# Refining an antibody Fv against a Thioclava lysozyme inhibitor domain

The starting design was an antibody Fv set against the strands and acidic loops of a C-type lysozyme inhibitor domain-containing protein from an unclassified Thioclava. All structures here were modeled, and every verdict on binding is a prediction from the modeled interface, not a measurement.

Target, possibly one domain of the protein: MLTATYHCERGAEVHAAYLNDTDPQRAVVFLQGRLVVMSHIRSADGAKYAEDGEGEAGYVWWTRGAQAMLDWIAEDGEVQPLLRACRQE

Starting Fv: VH: QVQLVQSGAEVKKPGASVKVSCKASGYIFGGNVMHWVRQAPGQGLEYMGWIKRNDGETNYAQKFQGRVTMTRDTSISTVYMEVRRLRSDDTAVYYCATTLAGDSVWGQGTLVTVSS VL: DIVMTQSPSSLSASVGDRVTITCRASQNVGNRLHWYQHEPGKAPKLLIYAASSLQGGVTSRFSGSGSGTDFTLTISTLQPEDFATYYCLQGYSDPRTFGGGTKVDIK

This is the structural model for those sequences.
């Protein structure tokens, strides 16, 4: 298990734990007072994790090196960018 | 890996119906809504409507209301799009797609030719 | 329905040129505006989502800007593989609607 802290725009702070010994690999991300469990999904660039729950609204966490981004995927499949400039301490 | 695989090309006469299938394989995050889009020869992309895979709720663009029916069979991860009372101007490549933003996935397209 | 007016309808440009394509919505769509690249015989390919977010695996030569009603797709340095037709798509309201497309020919 690897842990990381990210500092983002508007003073946001994101704490993540990466579970690399599971299949699929997982990230547990602390967002707005709750732990959000996400599963690794295929990405063309970097590592992408999606909140479990096919067909429902949920978070997507994307990392590349020390950079990270957070999106919200609405129930209709539309993407709301939430954090664009997260950087690992 | 996520794929959408559509049924093969169809040739139909005016007045007939066509039913195109779209089978999903693999995990599709945010892909509960399946969209249908077509492109007639020499024309742009035209949005037709959507179906929710989990409950079968549909929404059709007004041009297609009354002629198009979308259904799904969750046991085989497949959605269907049927166009009734075909006209020659329904000749097009028909696409299914998951999310139209973010990690969008598209089927390979199905050519439907309507000729007398 | 929300009408998406795209301009120009076609253009010709040389490799290395900066290309700008615009899309205007008939009403405010917030940032729920997406850009697609389409080649005949292939499925459409998402380039930009939510007005300005670059889709993973898409070259950074593509960028998007705008919000509300006026949106722009920019190709910073046109390459031979960028020969295609480009579409904007609003995801704000049902039915979703595409712009009329912009065909980019490379001279």

Binder residues carry H: or L: for the heavy or light chain, and target residues have no prefix. Numbering is sequential along each chain and follows no antibody scheme.

The light chain gathered around the target's D76 and E78. L:R96 formed salt bridges with these acids, L:R32 paired with D76, and L:H34 hydrogen-bonded to E78. Further along, L:Y49 lay against V79, L:A50 met P81, and L:S53 hydrogen-bonded to R84. In the heavy chain, H:Y27 rested on I41 and E54, H:F29 on A50, V60 and I73, and H:N32 on G55. H:A101 touched V79, while H:D103 made a salt bridge with K48.

## Round 1: L:R96G

L:R96G, in CDR-L3, gave a large predicted loss. The arginine had bridged D76 and E78, and without it the Fv could not be placed reliably. Glycine offers neither charge nor reach, which probably left these neighboring carboxylates poorly compensated.

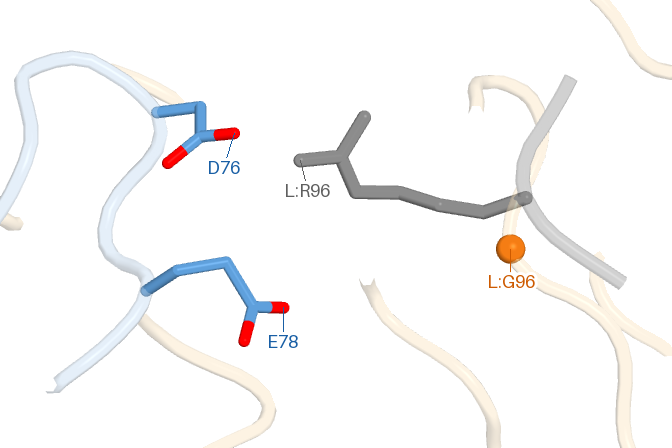
L:R96G beside D76 and E78, with the old side chain in gray, the new in orange and target residues in blue. Throughout, dashed lines are the polar contacts of just the one model drawn; the text goes by what most predictions agree on, which may be fewer bonds.

## Round 2: H:V33H

The CDR-H1 substitution H:V33H ranked better and became the current lead. Valine had only grazed E75 and D76, whereas histidine settled against D76. A larger, polar ring plausibly suited this acidic loop better than a short hydrocarbon branch, although no hydrogen bond or salt bridge appeared.

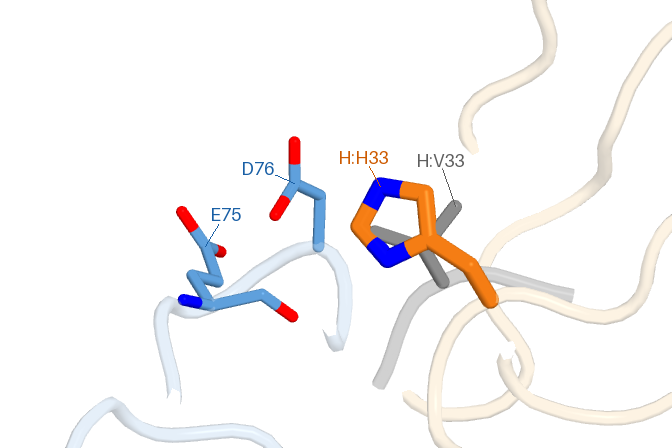
H:V33H next to target residues E75 and D76.

## Round 3: L:G91S

With L:G91S in CDR-L3, predicted affinity decreased, so glycine stayed. Serine turned a faint contact with E78 into a hydrogen bond, but the Fv also shifted on the target. Accommodating even this small side chain may have cost more than the bond returned.

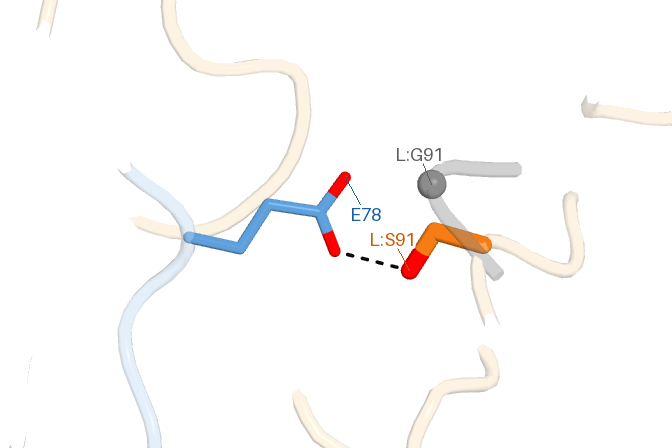
L:G91S and the target's E78.

## Round 4: L:Y49R and L:S53I

Together, L:Y49R and L:S53I ranked far worse than the current lead. The framework tyrosine had covered V79, and the CDR-L2 serine had hydrogen-bonded to R84. The variant had no dependable binding mode. Putting a charge against valine and a hydrocarbon against arginine could have spoiled either site.

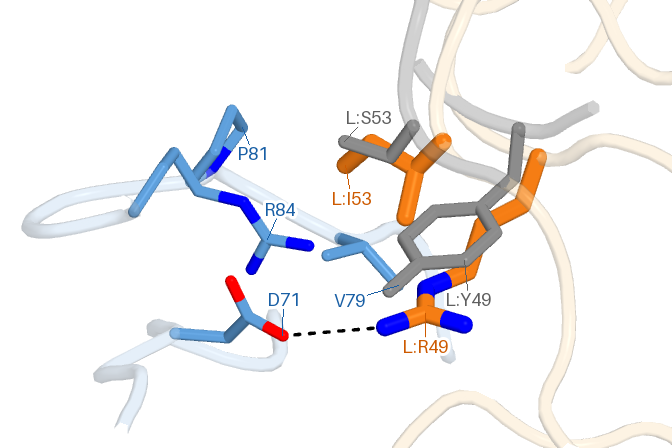
L:Y49R and L:S53I with D71, V79, P81 and R84.

## Round 5: H:K52N

H:K52N, in CDR-H2, was predicted to be severely damaging. In the current lead, the lysine formed a salt bridge with E75; with asparagine, the Fv's placement became uncertain. A shorter, neutral amide presumably could not replace that charge pair at this stage of the design.

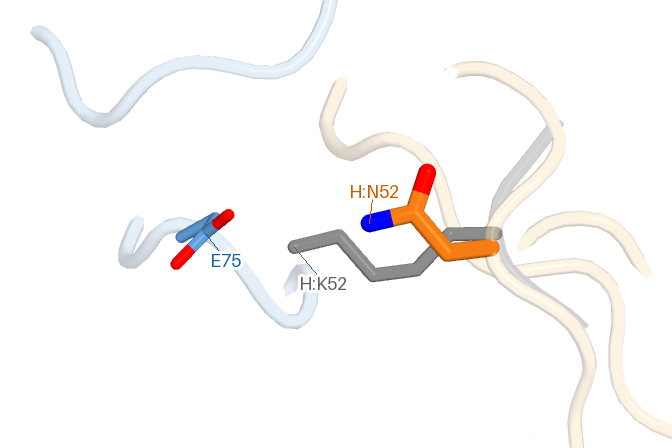
H:K52N near E75, overlaid on the earlier design's pose.

## Round 6: L:G91N and L:R96K

Combining L:G91N with L:R96K in CDR-L3 sharply decreased predicted affinity. No trustworthy complex emerged. Lysine kept the positive charge but lacked the broad guanidinium group that had engaged D76 and E78, while asparagine added bulk near E78 where serine had already been unfavorable. Either could have been responsible.

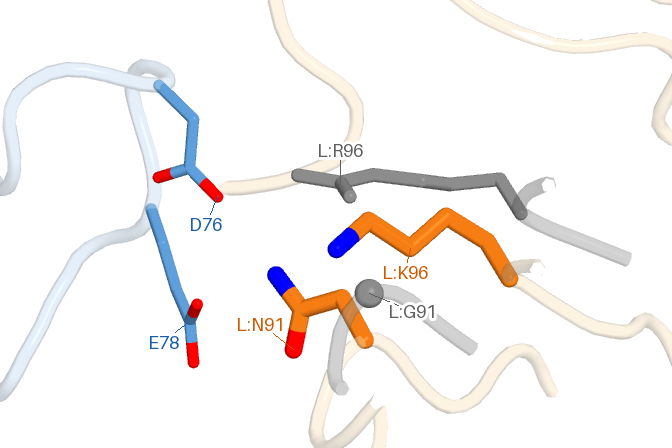
L:G91N and L:R96K beside D76 and E78.

## Round 7: H:T99L and L:H34R

The pair H:T99L and L:H34R brought a large predicted loss. The CDR-H3 threonine had sat against G77, and the CDR-L1 histidine had hydrogen-bonded to E78. Arginine might seem a natural partner for glutamate, but both replacements were larger and may have crowded this strand. The model was too uncertain to confirm that.

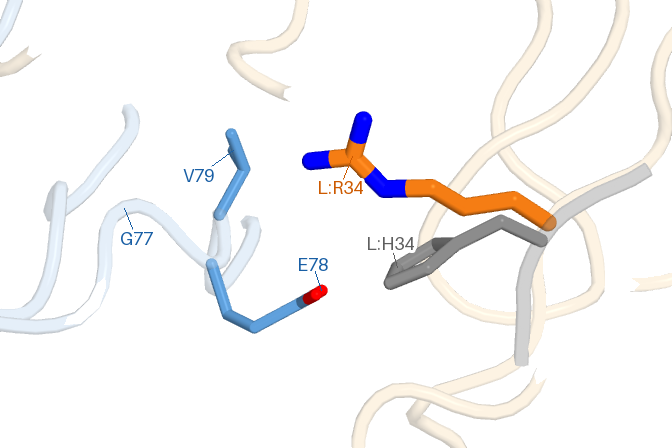
L:H34R alongside G77, E78 and V79.

## Round 8: H:N32Y and H:K52Y

Introducing H:N32Y and H:K52Y made the design rank far worse. H:N32, in CDR-H1, had no persistent contact in the current lead, whereas H:K52 paired with E75. Losing that pair again offered a likely explanation, but without a reliable complex, crowding by either ring remained possible.

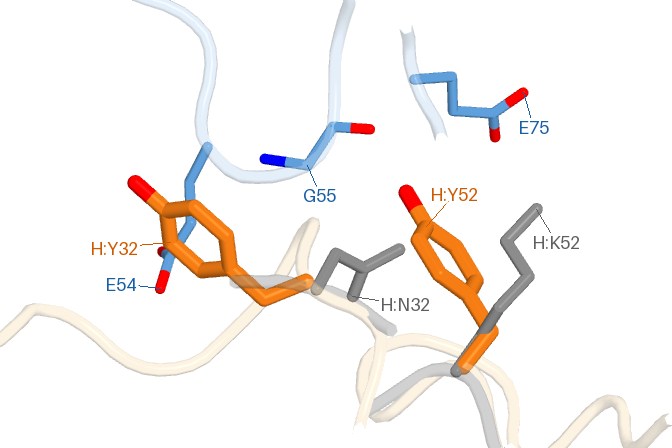
H:N32Y and H:K52Y with E54, G55 and E75, superposed on the earlier pose.

## Round 9: H:G30S and L:R96S

H:G30S with L:R96S was predicted to be highly damaging. The CDR-H1 glycine had merely brushed G77, while the arginine had held D76 and E78. The variant found no convincing orientation. Removal of the charge could account for this, as in round 1, though H:G30S was not tested separately.

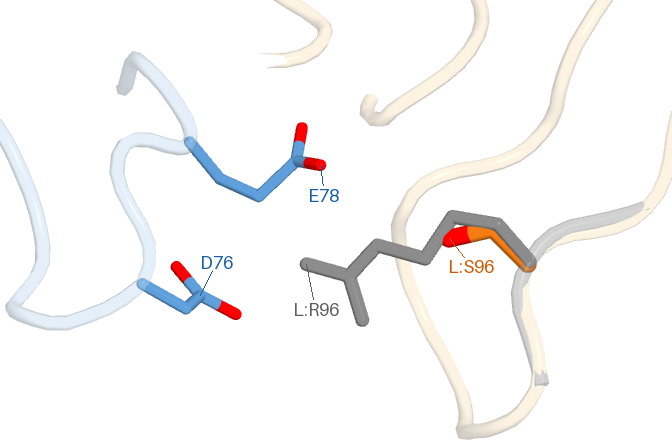
L:R96S near D76 and E78, laid onto the earlier pose.

## Round 10: H:D103M and L:A50T

After H:D103M and L:A50T, predicted affinity decreased steeply. Methionine could not preserve the CDR-H3 salt bridge to K48, and a branched threonine may have fitted poorly where the CDR-L2 alanine met P81. The resulting geometry was unreliable, and the two effects could not be separated.

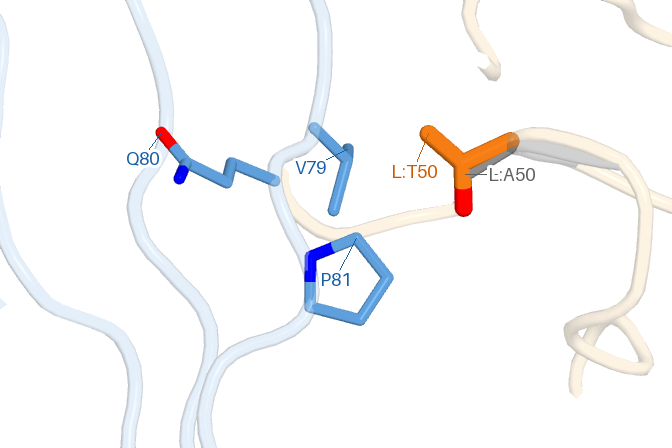
L:A50T with V79, Q80 and P81, overlaid on the earlier pose.

## Round 11: L:R32P and L:Y49W

The variant carrying L:R32P and L:Y49W ranked far worse. Proline removed the side chain that had paired with D76 and leaned on E78, and it may also have distorted CDR-L1. Tryptophan kept an aromatic surface for V79 but needed more room. No well-defined complex was available to distinguish these possibilities.

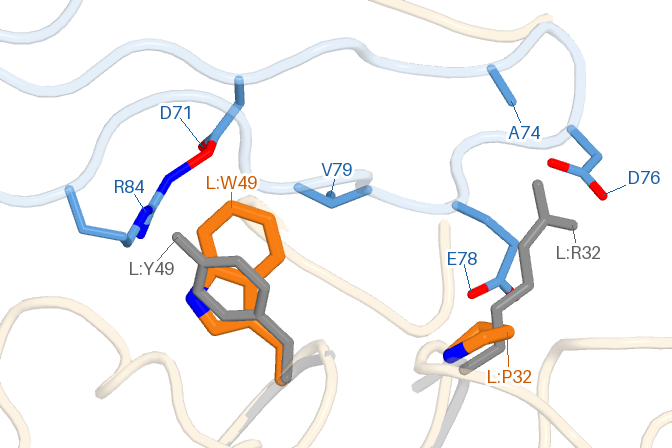
L:R32P and L:Y49W with D71, D76, E78 and V79, superposed on the earlier pose.

## Round 12: L:R96L

On its own, L:R96L produced a large predicted loss. Leucine could not form salt bridges with D76 and E78, and the Fv again lacked a credible placement. Taken with the glycine result, this suggested that hydrophobic bulk was no substitute for arginine's charged, hydrogen-bonding tip.

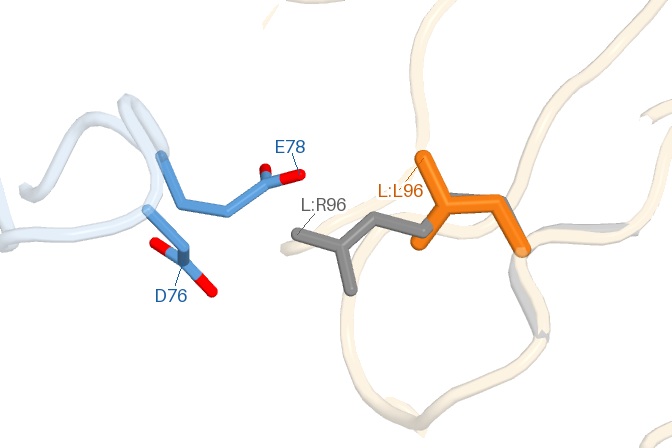
L:R96L beside D76 and E78, laid onto the earlier pose.

## Round 13: H:G30R and H:N54M

H:G30R and H:N54M yielded a predicted gain and joined H:V33H in the current lead. Where glycine had skimmed G77, arginine hydrogen-bonded to the backbone of E51, D52, G53, E56 and A57, and nestled against G53, G58 and I73. A glycine-rich loop can expose carbonyl oxygens that suit a guanidinium group well. In CDR-H2, the previously unengaged H:N54 became a methionine that only lightly touched E54 and G55.

The Fv shifted as well. H:Y27 gained backbone hydrogen bonds to G53 and E54 and packing against E54, while H:F29 left I73 and H:T99 lost its packing on G77. The contacts pointed toward the arginine, but the gain belonged to the pair.

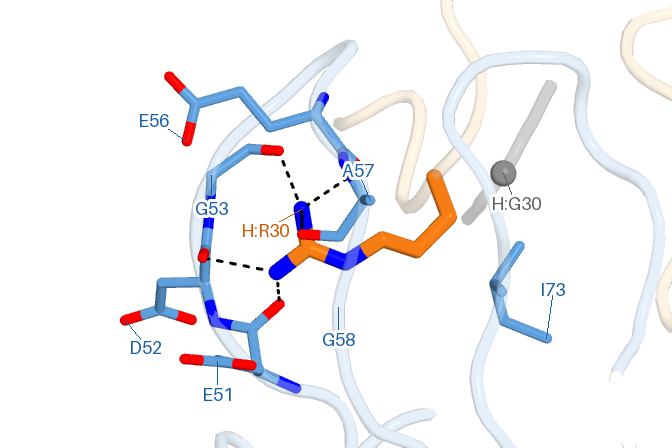
H:G30R among E51, D52, G53, E56, A57, G58 and I73.

## Round 14: L:R96Q

L:R96Q ranked worse and was not kept. The salt bridges to D76 and E78 gave way to a marginal contact with E78, and H:Y27 lost its hold on G53 and E54. Polarity without charge appeared insufficient. The loss was milder than with earlier replacements here, which could reflect either glutamine itself or the added heavy-chain contacts of the current lead.

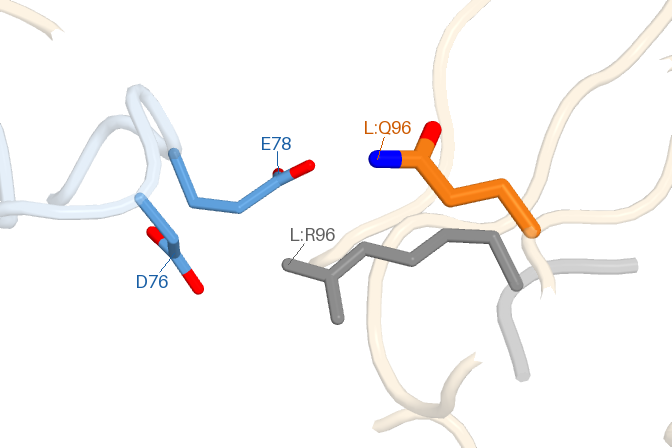
L:R96Q with target residues D76 and E78.

## Round 15: H:G31R and H:A101S

The combination of H:G31R and H:A101S was predicted to be advantageous, and both were carried forward. In CDR-H3, serine kept alanine's contact with E78, added packing against V79 and hydrogen-bonded to the V79 backbone, a fitting role for a small polar residue beside a strand. H:R31 found no lasting partner, whereas glycine had lightly touched G55, E56, E75 and G77.

Elsewhere, H:R30 gained a hydrogen bond to the G55 backbone, H:N32 met E56 and L:N31 hydrogen-bonded to Q80, while H:Y27 released G53 and E54. Serine offered the more direct explanation, but arginine might have helped by reshaping CDR-H1 or adding charge near an acidic surface.

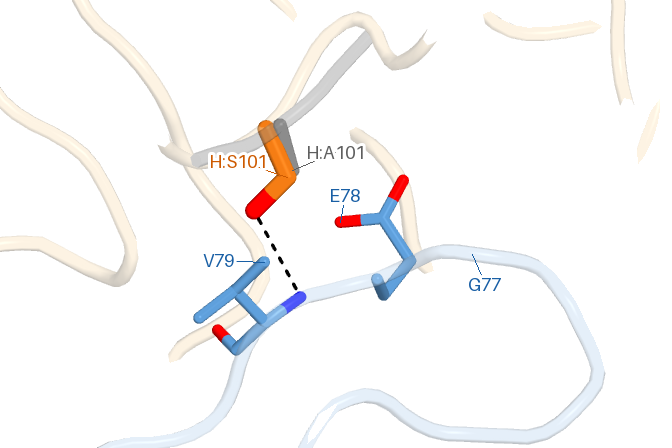
H:A101S alongside G77, E78 and V79.

## Round 16: H:R30G and H:D55S

The reversion H:R30G, made with H:D55S, decreased predicted affinity. Arginine's backbone hydrogen bonds to E51, D52, G55 and A57 disappeared along with its packing, leaving glycine in glancing contact with G55 and E56. Neither H:D55 nor its replacement in CDR-H2 steadily engaged the target. This was consistent with a role for H:R30, although an indirect effect of H:D55S could not be excluded.

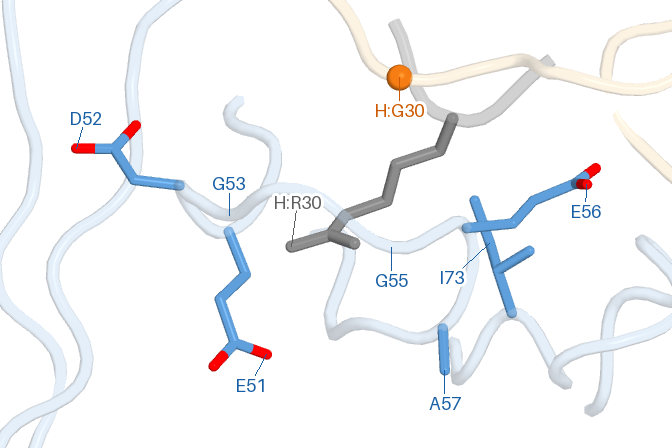
H:R30G with E51, D52, G55, E56, A57 and I73.

## Round 17: H:K52M and L:Y49V

H:K52M together with L:Y49V caused a large predicted loss, leaving the current lead unchanged. By now H:K52 had no stable target contact, and methionine made none. The tyrosine had both hydrogen-bonded to D71 and lain across D71 and V79; valine retained only V79.

H:R30 exchanged its backbone bond to D52 for one to E56 and lost packing on A57 and G58. New contacts from L:S53 to P81 and from the L:L54 backbone to R84 did not compensate. Losing the tyrosine's reach and hydroxyl seemed the likelier cause, though removing the lysine's charge may also have mattered.

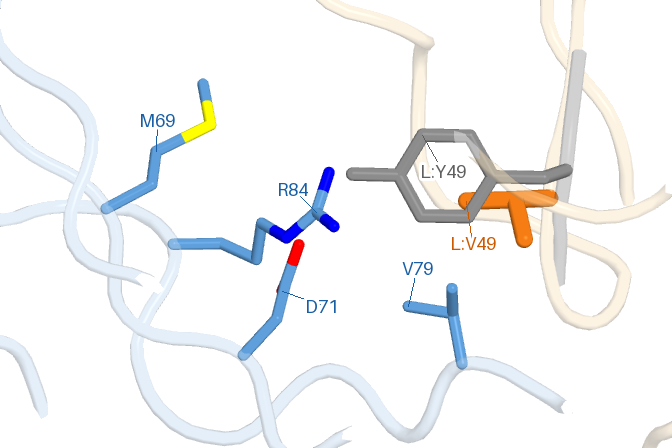
L:Y49V near M69, D71, V79 and R84.

## The final design

The best design came from round 15 and ranked far better than the start. It carried H:G30R, H:G31R, H:V33H, H:N54M and H:A101S with an unchanged light chain, and its interface was predicted with confidence.

Final Fv: VH: QVQLVQSGAEVKKPGASVKVSCKASGYIFRRNHMHWVRQAPGQGLEYMGWIKRMDGETNYAQKFQGRVTMTRDTSISTVYMEVRRLRSDDTAVYYCATTLSGDSVWGQGTLVTVSS VL: DIVMTQSPSSLSASVGDRVTITCRASQNVGNRLHWYQHEPGKAPKLLIYAASSLQGGVTSRFSGSGSGTDFTLTISTLQPEDFATYYCLQGYSDPRTFGGGTKVDIK

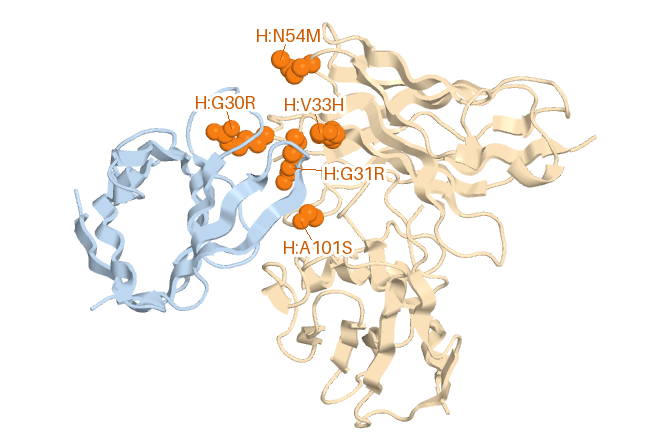
The whole final complex, with the target in pale blue, the binder in pale orange and side chains that differ from the start as orange spheres.

## What this target wants from a binder

The predictions favored positive charge and hydrogen-bond donors around D76 and E78. The clearest case was L:R96, where every replacement tried ranked worse. L:R32 and L:H34 shared that site, and histidine was preferred to valine at H:33. Along the adjoining strands, the best model used tyrosine at L:49 against D71 and V79, small polar residues at H:99 and H:101 against the backbone, and alanine at L:50 against P81. At the E51 to G58 segment it used the long arginine at H:30 to engage the backbone, while H:D103 and L:S53 met the basic K48 and R84. Apart from L:96 and H:33, these preferences rested on paired substitutions and modeled contacts.

The predictions disfavored removing established salt bridges, including that of H:K52 while it reached E75, and adding a side chain at L:G91. Pairs that put larger residues against the G77 to P81 strand also fared poorly. An extra charge or hydrogen bond was not enough by itself: the favored designs extended the heavy chain's contacts while preserving the light chain's grip on the acidic patch.